# A minibinder interface on an Rrf2 family regulator

A tyrosine flanked by a phenylalanine and two lysines marks the site studied here, on an Rrf2 family transcriptional regulator from Eubacteriales. Beside this helical face runs a loop bearing arginine, glycine and threonine. All structures and outcomes are computed, with each effect reflecting how a predictive model rates the interface, not a measurement.

Target sequence: MVITRETDYALRILRALLDGELHTVGEIAQAELLPQAFAYKILKKLEKAGLLEILRGTAGGCRLAADLSRTSLYDLMTAIGEHSSLSACMEPGYDCSWRSSHGGCGVHCRLLEIQRKLDAELRAHTLQEILSDP

Starting binder, 94 residues: HLSREEAVQLALEELLDIAEAFLEYNFKDGDYMIKPEGVSRAKIRRMLDADVASMMEQFAQFLRQEGFTEGEVRRILAVVGEYAERELQAFYSQ

Here is the predicted structure of the unmutated complex.
């Protein structure tokens, strides 16, 4: 599946931060109807990728740290450690016995072409565009 | 296709990762990261206990939604709970 639970939660978290204001984890979880316990791992990944910042103290919380009009859906999926490979044979380092023994694979080549088009489509859509109301 | 025990092990590993992230968010450098102003250490401890209990309840709900039996849920949460208790022991002993 191209869109996982973690990607969905990441999109929801970022949507809650679109106003540029500081929000607690509890406020984000309530606004986006996601289970708060499952937000912490995603917040850690988003902070590490520079998409949001976490501030400590009595007025602490989370807020956007990146320009979402310049961040693609592909970039988000990379940041949270997801990828959209159509088949195992597309993963770096995959050893395909059939391809090795036959000097190439037409199925592999055609799937690579489809994968490239999928990746281009994921790169063509910004998070600002995706998260804004139609 | 996963065996029953493989599915249980993967769910356990995922919830342990999430519990670790919860603890790291809340206890950076051995202290509660987002503290209400003017709150005693005893109150902070009760807030932490409530947060852990809430996390464990949400984990139970998640496991039931994924189709795990009550026996499997209890087994997984016993391990996650022991992990969380062990990690918090250093905080409680300060």
């Amino acid at each position: 599946m191209v869109i996982t639970r973690e990607t969905d939660y990441a999109l929801r978290i970022l949507r809650a931060l679109l106003d540029g204001e500081l929000h607690t984890v509890g406020e984000i979880a309530q606004a986006e109807l996601l289970p708060q316990a499952f937000a912490y791992k995603i917040l850690k990944k988003l902070e590490k990728a520079g998409l949001l910042e976490i501030l400590r103290g009595t007025a602490g919380g989370c807020r956007l740290a990146a320009d979402l009009s310049r961040t693609s859906l592909y970039d988000l999926m990379t940041a949270i450690g997801e990828h959209s490979s159509l088949s195992a044979c597309m993963e770096p380092g995959y050893d395909c016995s059939w391809r090795s023994s036959h000097g190439g694979c037409g199925v592999h080549c055609r799937l690579l072409e489809i994968q490239r088009k999928l990746d281009a489509e994921l790169r063509a859509h910004t998070l600002q565009e995706i998260l804004s109301d139609p | 296709h996963l065996s029953r025990e493989e599915a249980v092990q993967l769910a356990l590993e995922e919830l342990l990762d999430i519990a670790e992230a919860f603890l790291e968010y809340n206890f950076k450098d051995g202290d509660y990261m987002i503290k209400p102003e003017g709150v005693s250490r005893a109150k902070i401890r009760r807030m932490l206990d409530a947060d852990v209990a809430s996390m464990m309840e949400q984990f139970a709900q998640f496991l039931r939604q994924e189709g795990f039996t009550e026996g499997e849920v209890r087994r997984i949460l016993a391990v996650v709970g022991e992990y969380a208790e062990r990690e918090l022991q250093a905080f409680y002993s300060q």

The binder's first helix lies across the target's Tyr40 and Lys41, while its second meets Pro35 through Phe38. Each trial alters the current lead, initially this starting design.

## The face around Tyr40 and Lys41

Trial 1 combines A21E and F22Y. Binder Ala21 rests against target Tyr40 and Lys41, and Phe22 against Tyr40. The variant is expected to be a much weaker binder. Glu21 gains a salt bridge to target Lys44 and Tyr22 reaches Ala37, but the binder loses its Glu14 bridge to Lys41 and contacts with the loop. The added bulk may shift the helix.

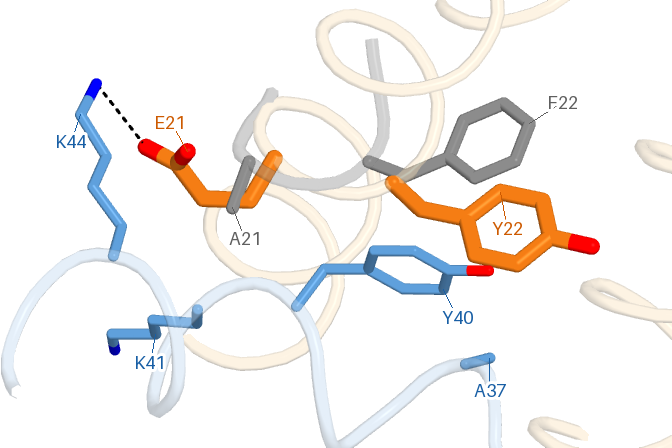
A21E and F22Y beside target Ala37, Tyr40, Lys41 and Lys44, with old side chains gray, new ones orange and target residues blue. Only one of the repeated predictions is pictured each time, with dashes for its possible hydrogen bonds; the discussion ignores those that don't recur across predictions.

Trial 2 pairs F22L, at the same Tyr40 contact, with E37S, in a binder loop that touches target Thr58. The prediction puts it far behind. No reliable binding arrangement emerges, so the cause cannot be traced.

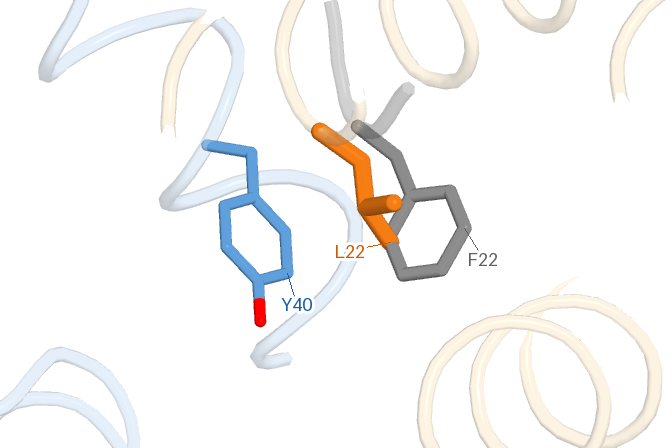
F22L beside target Tyr40.

In trial 3, L15E replaces a leucine lying against target Phe38, and K28E a lysine with no consistent partner. This is a poorer predicted binder. Glu28 forms a salt bridge with target Arg56, but Glu15 only grazes Phe38. Trading a hydrophobic contact for a charge may cost more than the bridge returns.

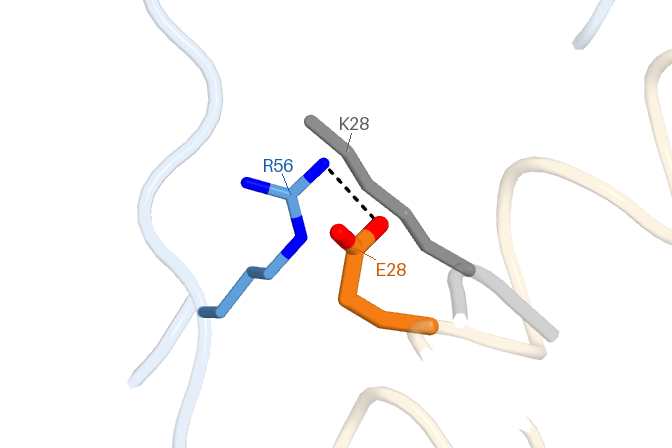
K28E beside target Arg56.

Trial 4 makes E14P, L15I and I34L. Binder Glu14 pairs with target Lys41 while sitting near the like-charged Glu6; Leu15 touches Phe38, and Ile34 brushes Leu55, Gly57 and Gly61. The set is predicted to be strongly deleterious. The binder's placement becomes uncertain, perhaps because proline and β-branched isoleucine both suit a helix less well.

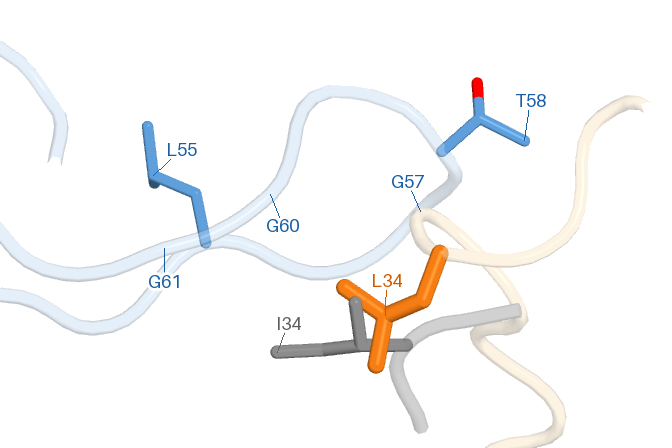
I34L, with the variant laid onto the earlier design's pose, near target Leu55, Gly57, Thr58, Gly60 and Gly61.

Trial 5 brings together E14K, K28E and E37D, reversing the charge between target Glu6 and Lys41, reversing that of the unpartnered Lys28, and shortening the side chain at target Thr58. The design is predicted to bind more weakly. Lys14 pairs with Glu6 and Glu28 with Arg56, yet the bridge to Lys41 is gone, binder Ile18 leaves that lysine, and Asp37 loses its partner. The new charge pairs apparently do not cover these losses.

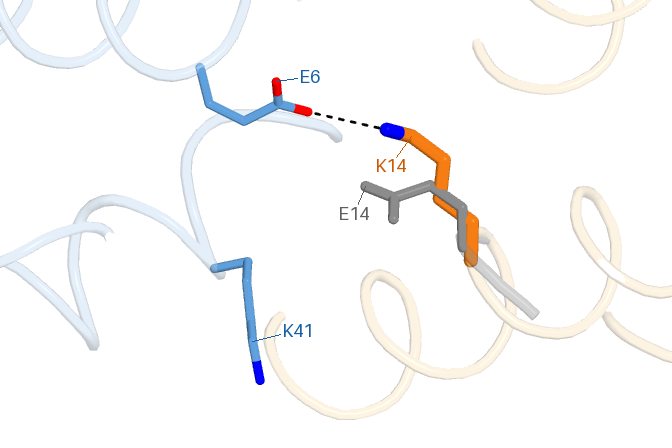
E14K beside target Glu6 and Lys41.

Trial 6 tests F22I and E37D, at the contacts with target Tyr40 and Thr58 respectively. It comes out far behind in the prediction. Ile22 touches Tyr40 and Ala37, but Asp37 scarcely reaches Thr58 and binder Met33 leaves Arg56. A looser hold on the target loop may contribute.

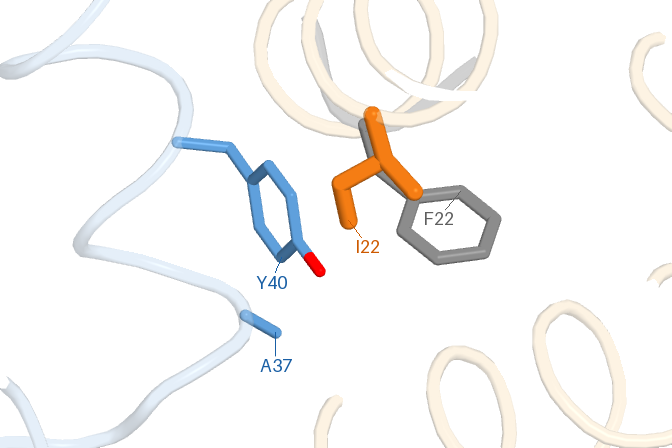
F22I beside target Ala37 and Tyr40.

## From the Arg56 loop to Phe38

Trial 7 introduces N26H and D31E. Binder Asn26 skims target Tyr40, and Asp31 has no regular contact. The variant is expected to be a stronger binder and becomes the current lead, carrying both changes forward. His26 remains marginal, while Glu31 lies against target Arg56, plausibly thanks to its extra length. Hydrogen bonds appear from binder Glu24, Tyr25 and Tyr32 to target Arg56, Val25 and Gly57, respectively, each involving backbone. These may outweigh the lost Leu15 and Glu37 contacts, though neither change can be credited alone.

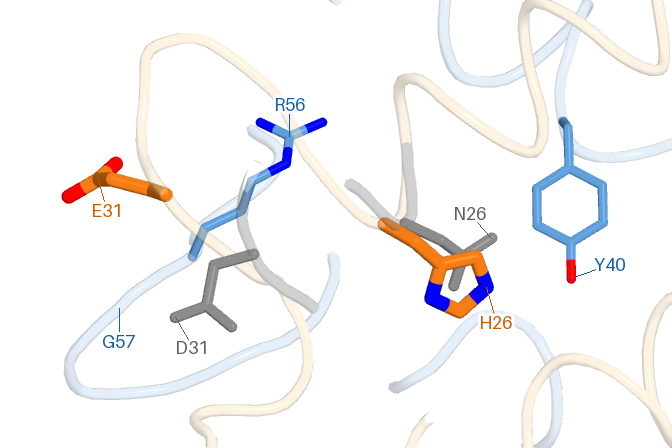
D31E and N26H, with the old binder laid onto the new pose, near target Tyr40, Arg56 and Gly57.

Trial 8 combines E14R, at the bridge to target Lys41, with E66F, where the second helix now only brushes target Arg5. A much poorer predicted binder results, with no dependable docking geometry. Removing acids near basic target residues could be responsible.

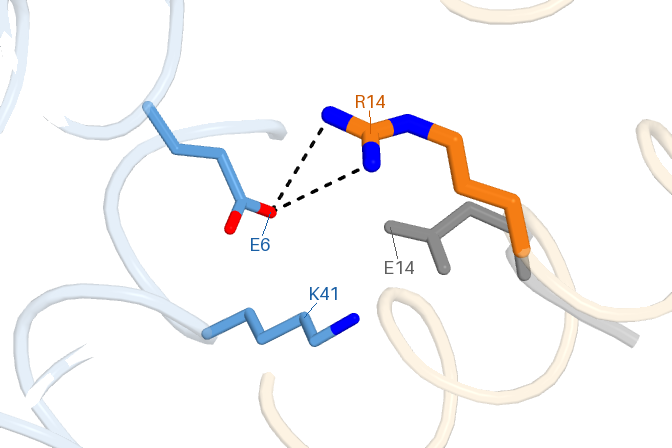
E14R beside target Glu6 and Lys41.

Trial 9 installs large aromatics through A21W, H26Y and E66W. Ala21 sits against target Tyr40 and Lys41, while His26 and Glu66 lightly touch Tyr40 and Arg5. The combination is predicted to be severely deleterious. The model cannot place this binder convincingly; crowding at position 21 is one possibility.

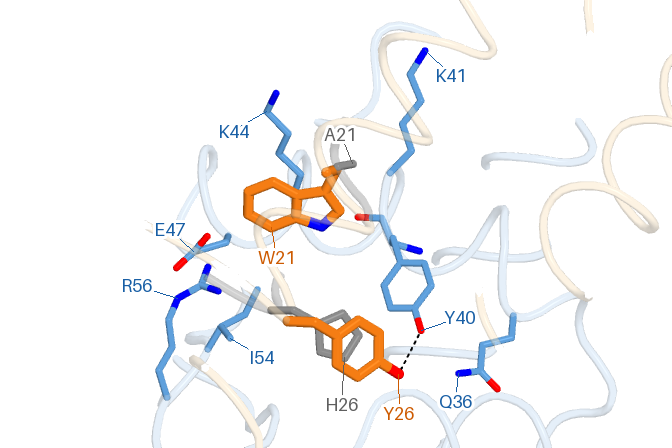
A21W and H26Y near target Gln36, Tyr40, Lys41, Lys44, Glu47, Ile54 and Arg56.

Trial 10 changes the second helix with F59L and F62Y. Both phenylalanines contact target Phe38, and Phe59 also meets Ala37. The variant is predicted to bind far more weakly. Tyr62 hydrogen-bonds to target Arg5, but Leu59 no longer reaches Ala37, and binder Glu14 and Ile18 disengage from Lys41. The original rings may seat both helices better.

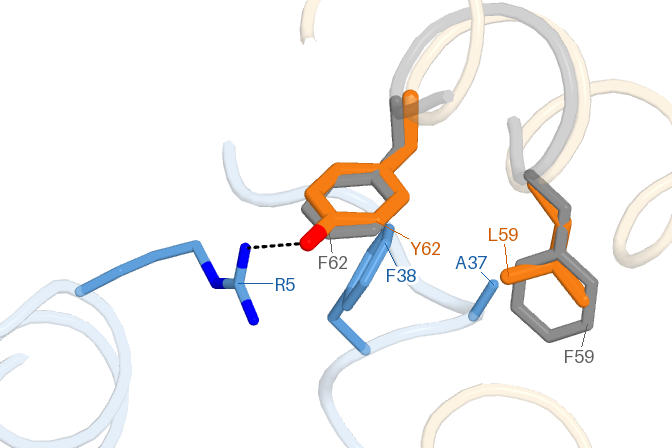
F62Y and F59L beside target Arg5, Ala37 and Phe38.

## The basic rim at Lys41, Lys44 and Arg56

Trial 11 makes A21K, K28R and K35R. Ala21 touches target Tyr40 and Lys41, Lys28 now lies along Arg56, and Lys35 meets Gly57. The design falls far behind in the prediction. Arg35 forms a backbone hydrogen bond with Gly57, but Lys21 and Arg28 both approach target Lys44, whose salt bridge with binder Glu24 disappears. Repulsion on an already positive surface is a likely contributor.

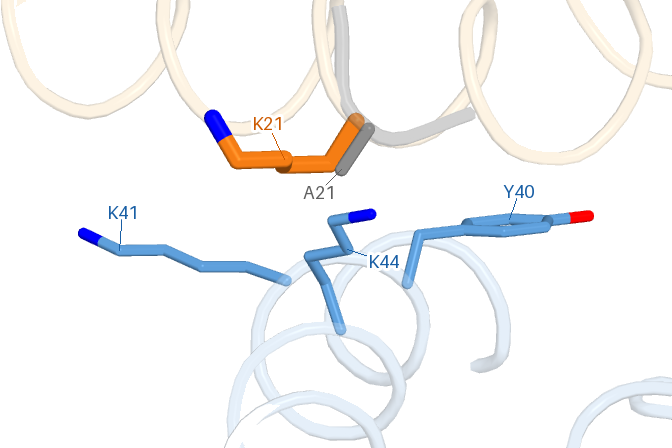
A21K beside target Tyr40, Lys41 and Lys44.

In trial 12, D17R replaces an aspartate bridged to target Lys41, and K28Q the lysine alongside Arg56. This design is expected to be a far weaker binder. Gln28 hydrogen-bonds to Arg56, but Arg17 finds no lasting partner, and binder Glu31, Tyr32 and Met33 lose loop contacts. A positive charge probably suits the neighborhood of Lys41 poorly.

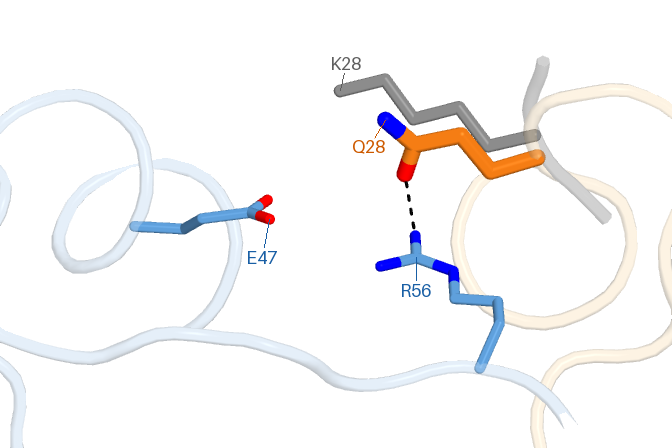
K28Q beside target Glu47 and Arg56.

Trial 13 comprises E14W, E24Y and M33D. The glutamates pair with target Lys41 and Lys44, and Met33 rests on Arg56 and Gly60. The changes are predicted to be deleterious. Trp14 reaches target Phe38, and Tyr24 spreads over Lys44, Glu47, Lys48 and Ile54, hydrogen-bonding to Glu47. Binder Glu20 takes over the Lys44 bridge. However, Asp33 disengages and neighboring loop contacts vanish, which may offset the broader aromatic coverage.

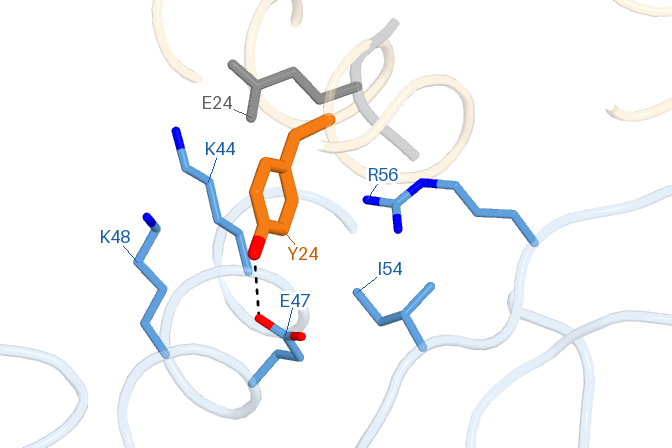
E24Y beside target Lys44, Glu47, Lys48, Ile54 and Arg56.

Trial 14 joins E14D, shortening the partner of target Lys41, to A21Y, enlarging the residue against Tyr40 and Lys41. It is a much poorer predicted binder. Tyr21 extends to Lys44, while Asp14 hardly meets Lys41 and binder Asp17 and Ile18 stop nestling against it. The ring may hold the helix away from the surface.

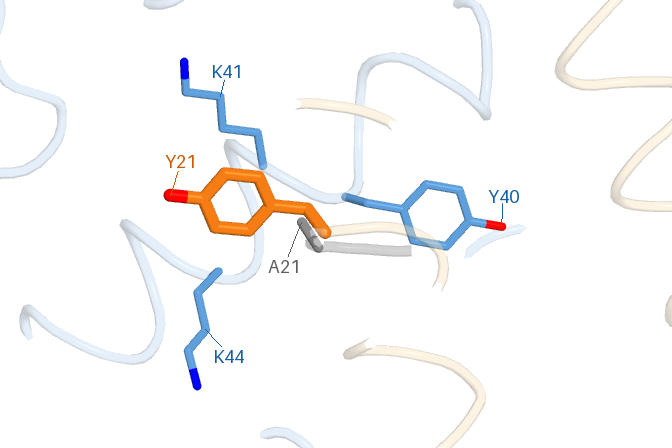
A21Y beside target Tyr40, Lys41 and Lys44.

Trial 15 tries the hydrophobic changes I18M and A21L. Ile18 spans target Phe38 and Lys41, next to Ala21 on Tyr40 and Lys41. Binding is predicted to be much weaker. Leu21 reaches Lys44, but Met18 keeps only Phe38 and binder Asp17 loses Lys41. Acidic, basic, aromatic and aliphatic replacements of Ala21 have all fared badly, suggesting a size limit, although each came with other changes.

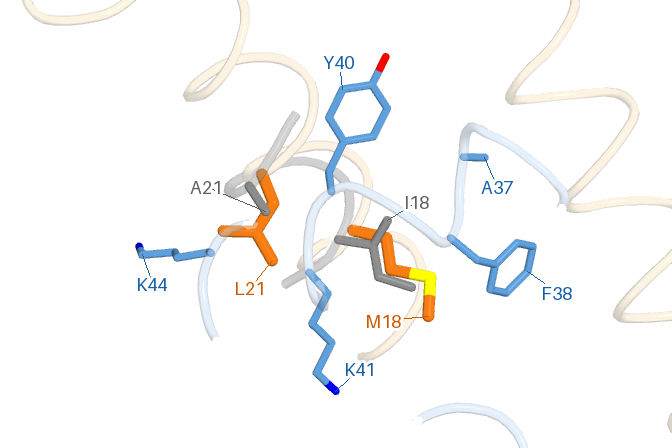
A21L and I18M beside target Ala37, Phe38, Tyr40, Lys41 and Lys44.

## The backbone at Gly57

Trial 16 combines F22A, D29N and Y32A. Phe22 contacts target Tyr40, Asp29 has no stable partner, and Tyr32 makes a backbone hydrogen bond with Gly57. The variant comes out ahead in the prediction, and all three changes enter the current lead. Asn29 hydrogen-bonds to the Gly57 backbone, Ala32 lies against Arg56, and Ala22 still touches Tyr40, now joined by His26. Binder Leu15 regains Phe38, though Asp17 loses its Lys41 bridge and Ile18 its contact with that lysine. Smaller side chains may let the helix settle differently, with the amide of Asn29 supplying a hydrogen-bond donor that aspartate lacks.

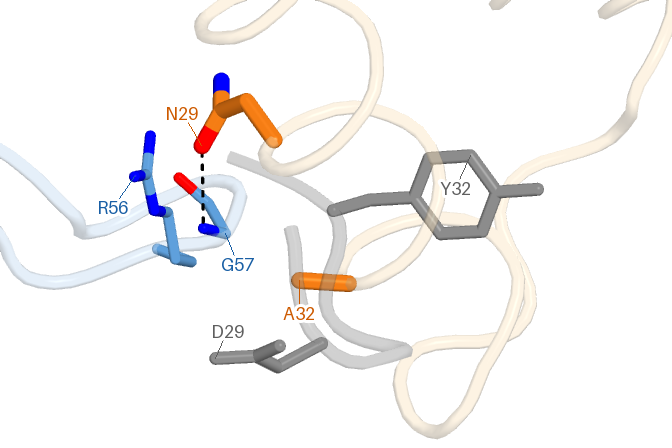
Y32A and D29N beside target Arg56 and Gly57.

Trial 17 applies N29D and A32Y, restoring the original residues at the Gly57 hydrogen bond and the Arg56 contact while keeping Ala22. The design is predicted to bind more weakly. Asp29 loses the bond, Tyr32 only skims the loop, and binder Met33 and Glu37 leave Gly57. This supports a joint contribution from Asn29 and Ala32 without separating the two.

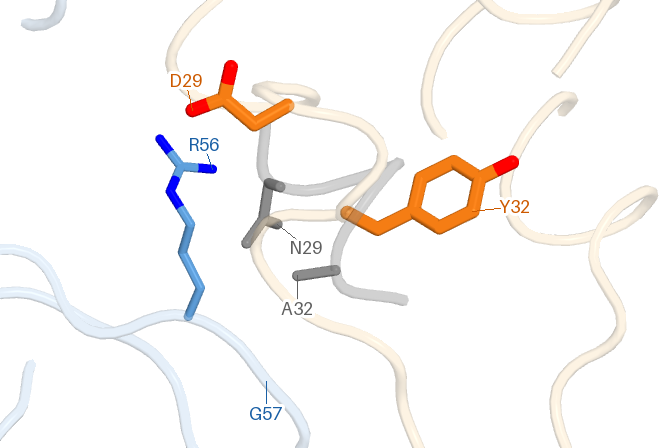
A32Y and N29D beside target Arg56 and Gly57.

## What the target wants

The best design is that of trial 16, carrying F22A, N26H, D29N, D31E and Y32A. It has a confidently modelled interface and is expected to be a much stronger binder than the start.

Final sequence: HLSREEAVQLALEELLDIAEAALEYHFKNGEAMIKPEGVSRAKIRRMLDADVASMMEQFAQFLRQEGFTEGEVRRILAVVGEYAERELQAFYSQ

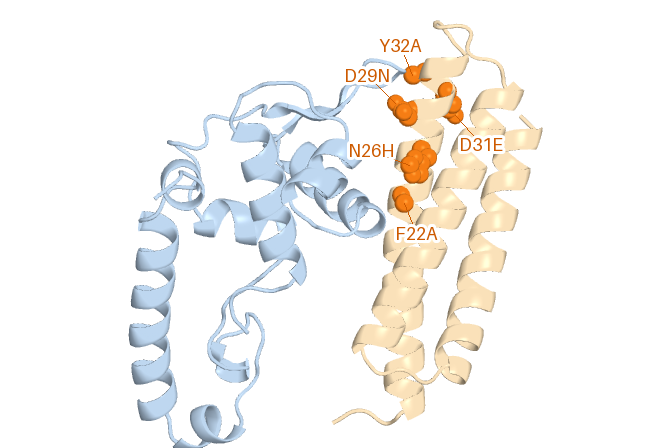
The final complex, with the target pale blue, the binder pale orange and side chains that differ from the start as orange spheres.

The predictions favor a hydrophobic enclosure for target Phe38, built from binder Leu15, Ile18, Phe59 and Phe62. Against target Tyr40 they favor a small residue at position 21, with Ala22, Tyr25 and His26 alongside. Position 22 follows no simple size rule, since both phenylalanine and alanine appear in leads. Binder Tyr25 also covers target Val25 and Ile54, while Met55 meets Ala37 and Gln58 hydrogen-bonds to the backbone of Gln36 and Ala37; these three binder positions remain unvaried, so their preferences are untested.

At the target's Arg56 to Thr58 loop, the predictions favor the binder's amide at 29 and small side chain at 32, accompanied by Met33 and a full-length glutamate at 37 that hydrogen-bonds to Thr58. An acid at binder position 24 complements target Lys44. The features to avoid, judging from combined changes, are bulk at 21, added positive charge near the target's lysines, and new salt bridges or aromatic contacts gained at the expense of the fit around Phe38 and the loop.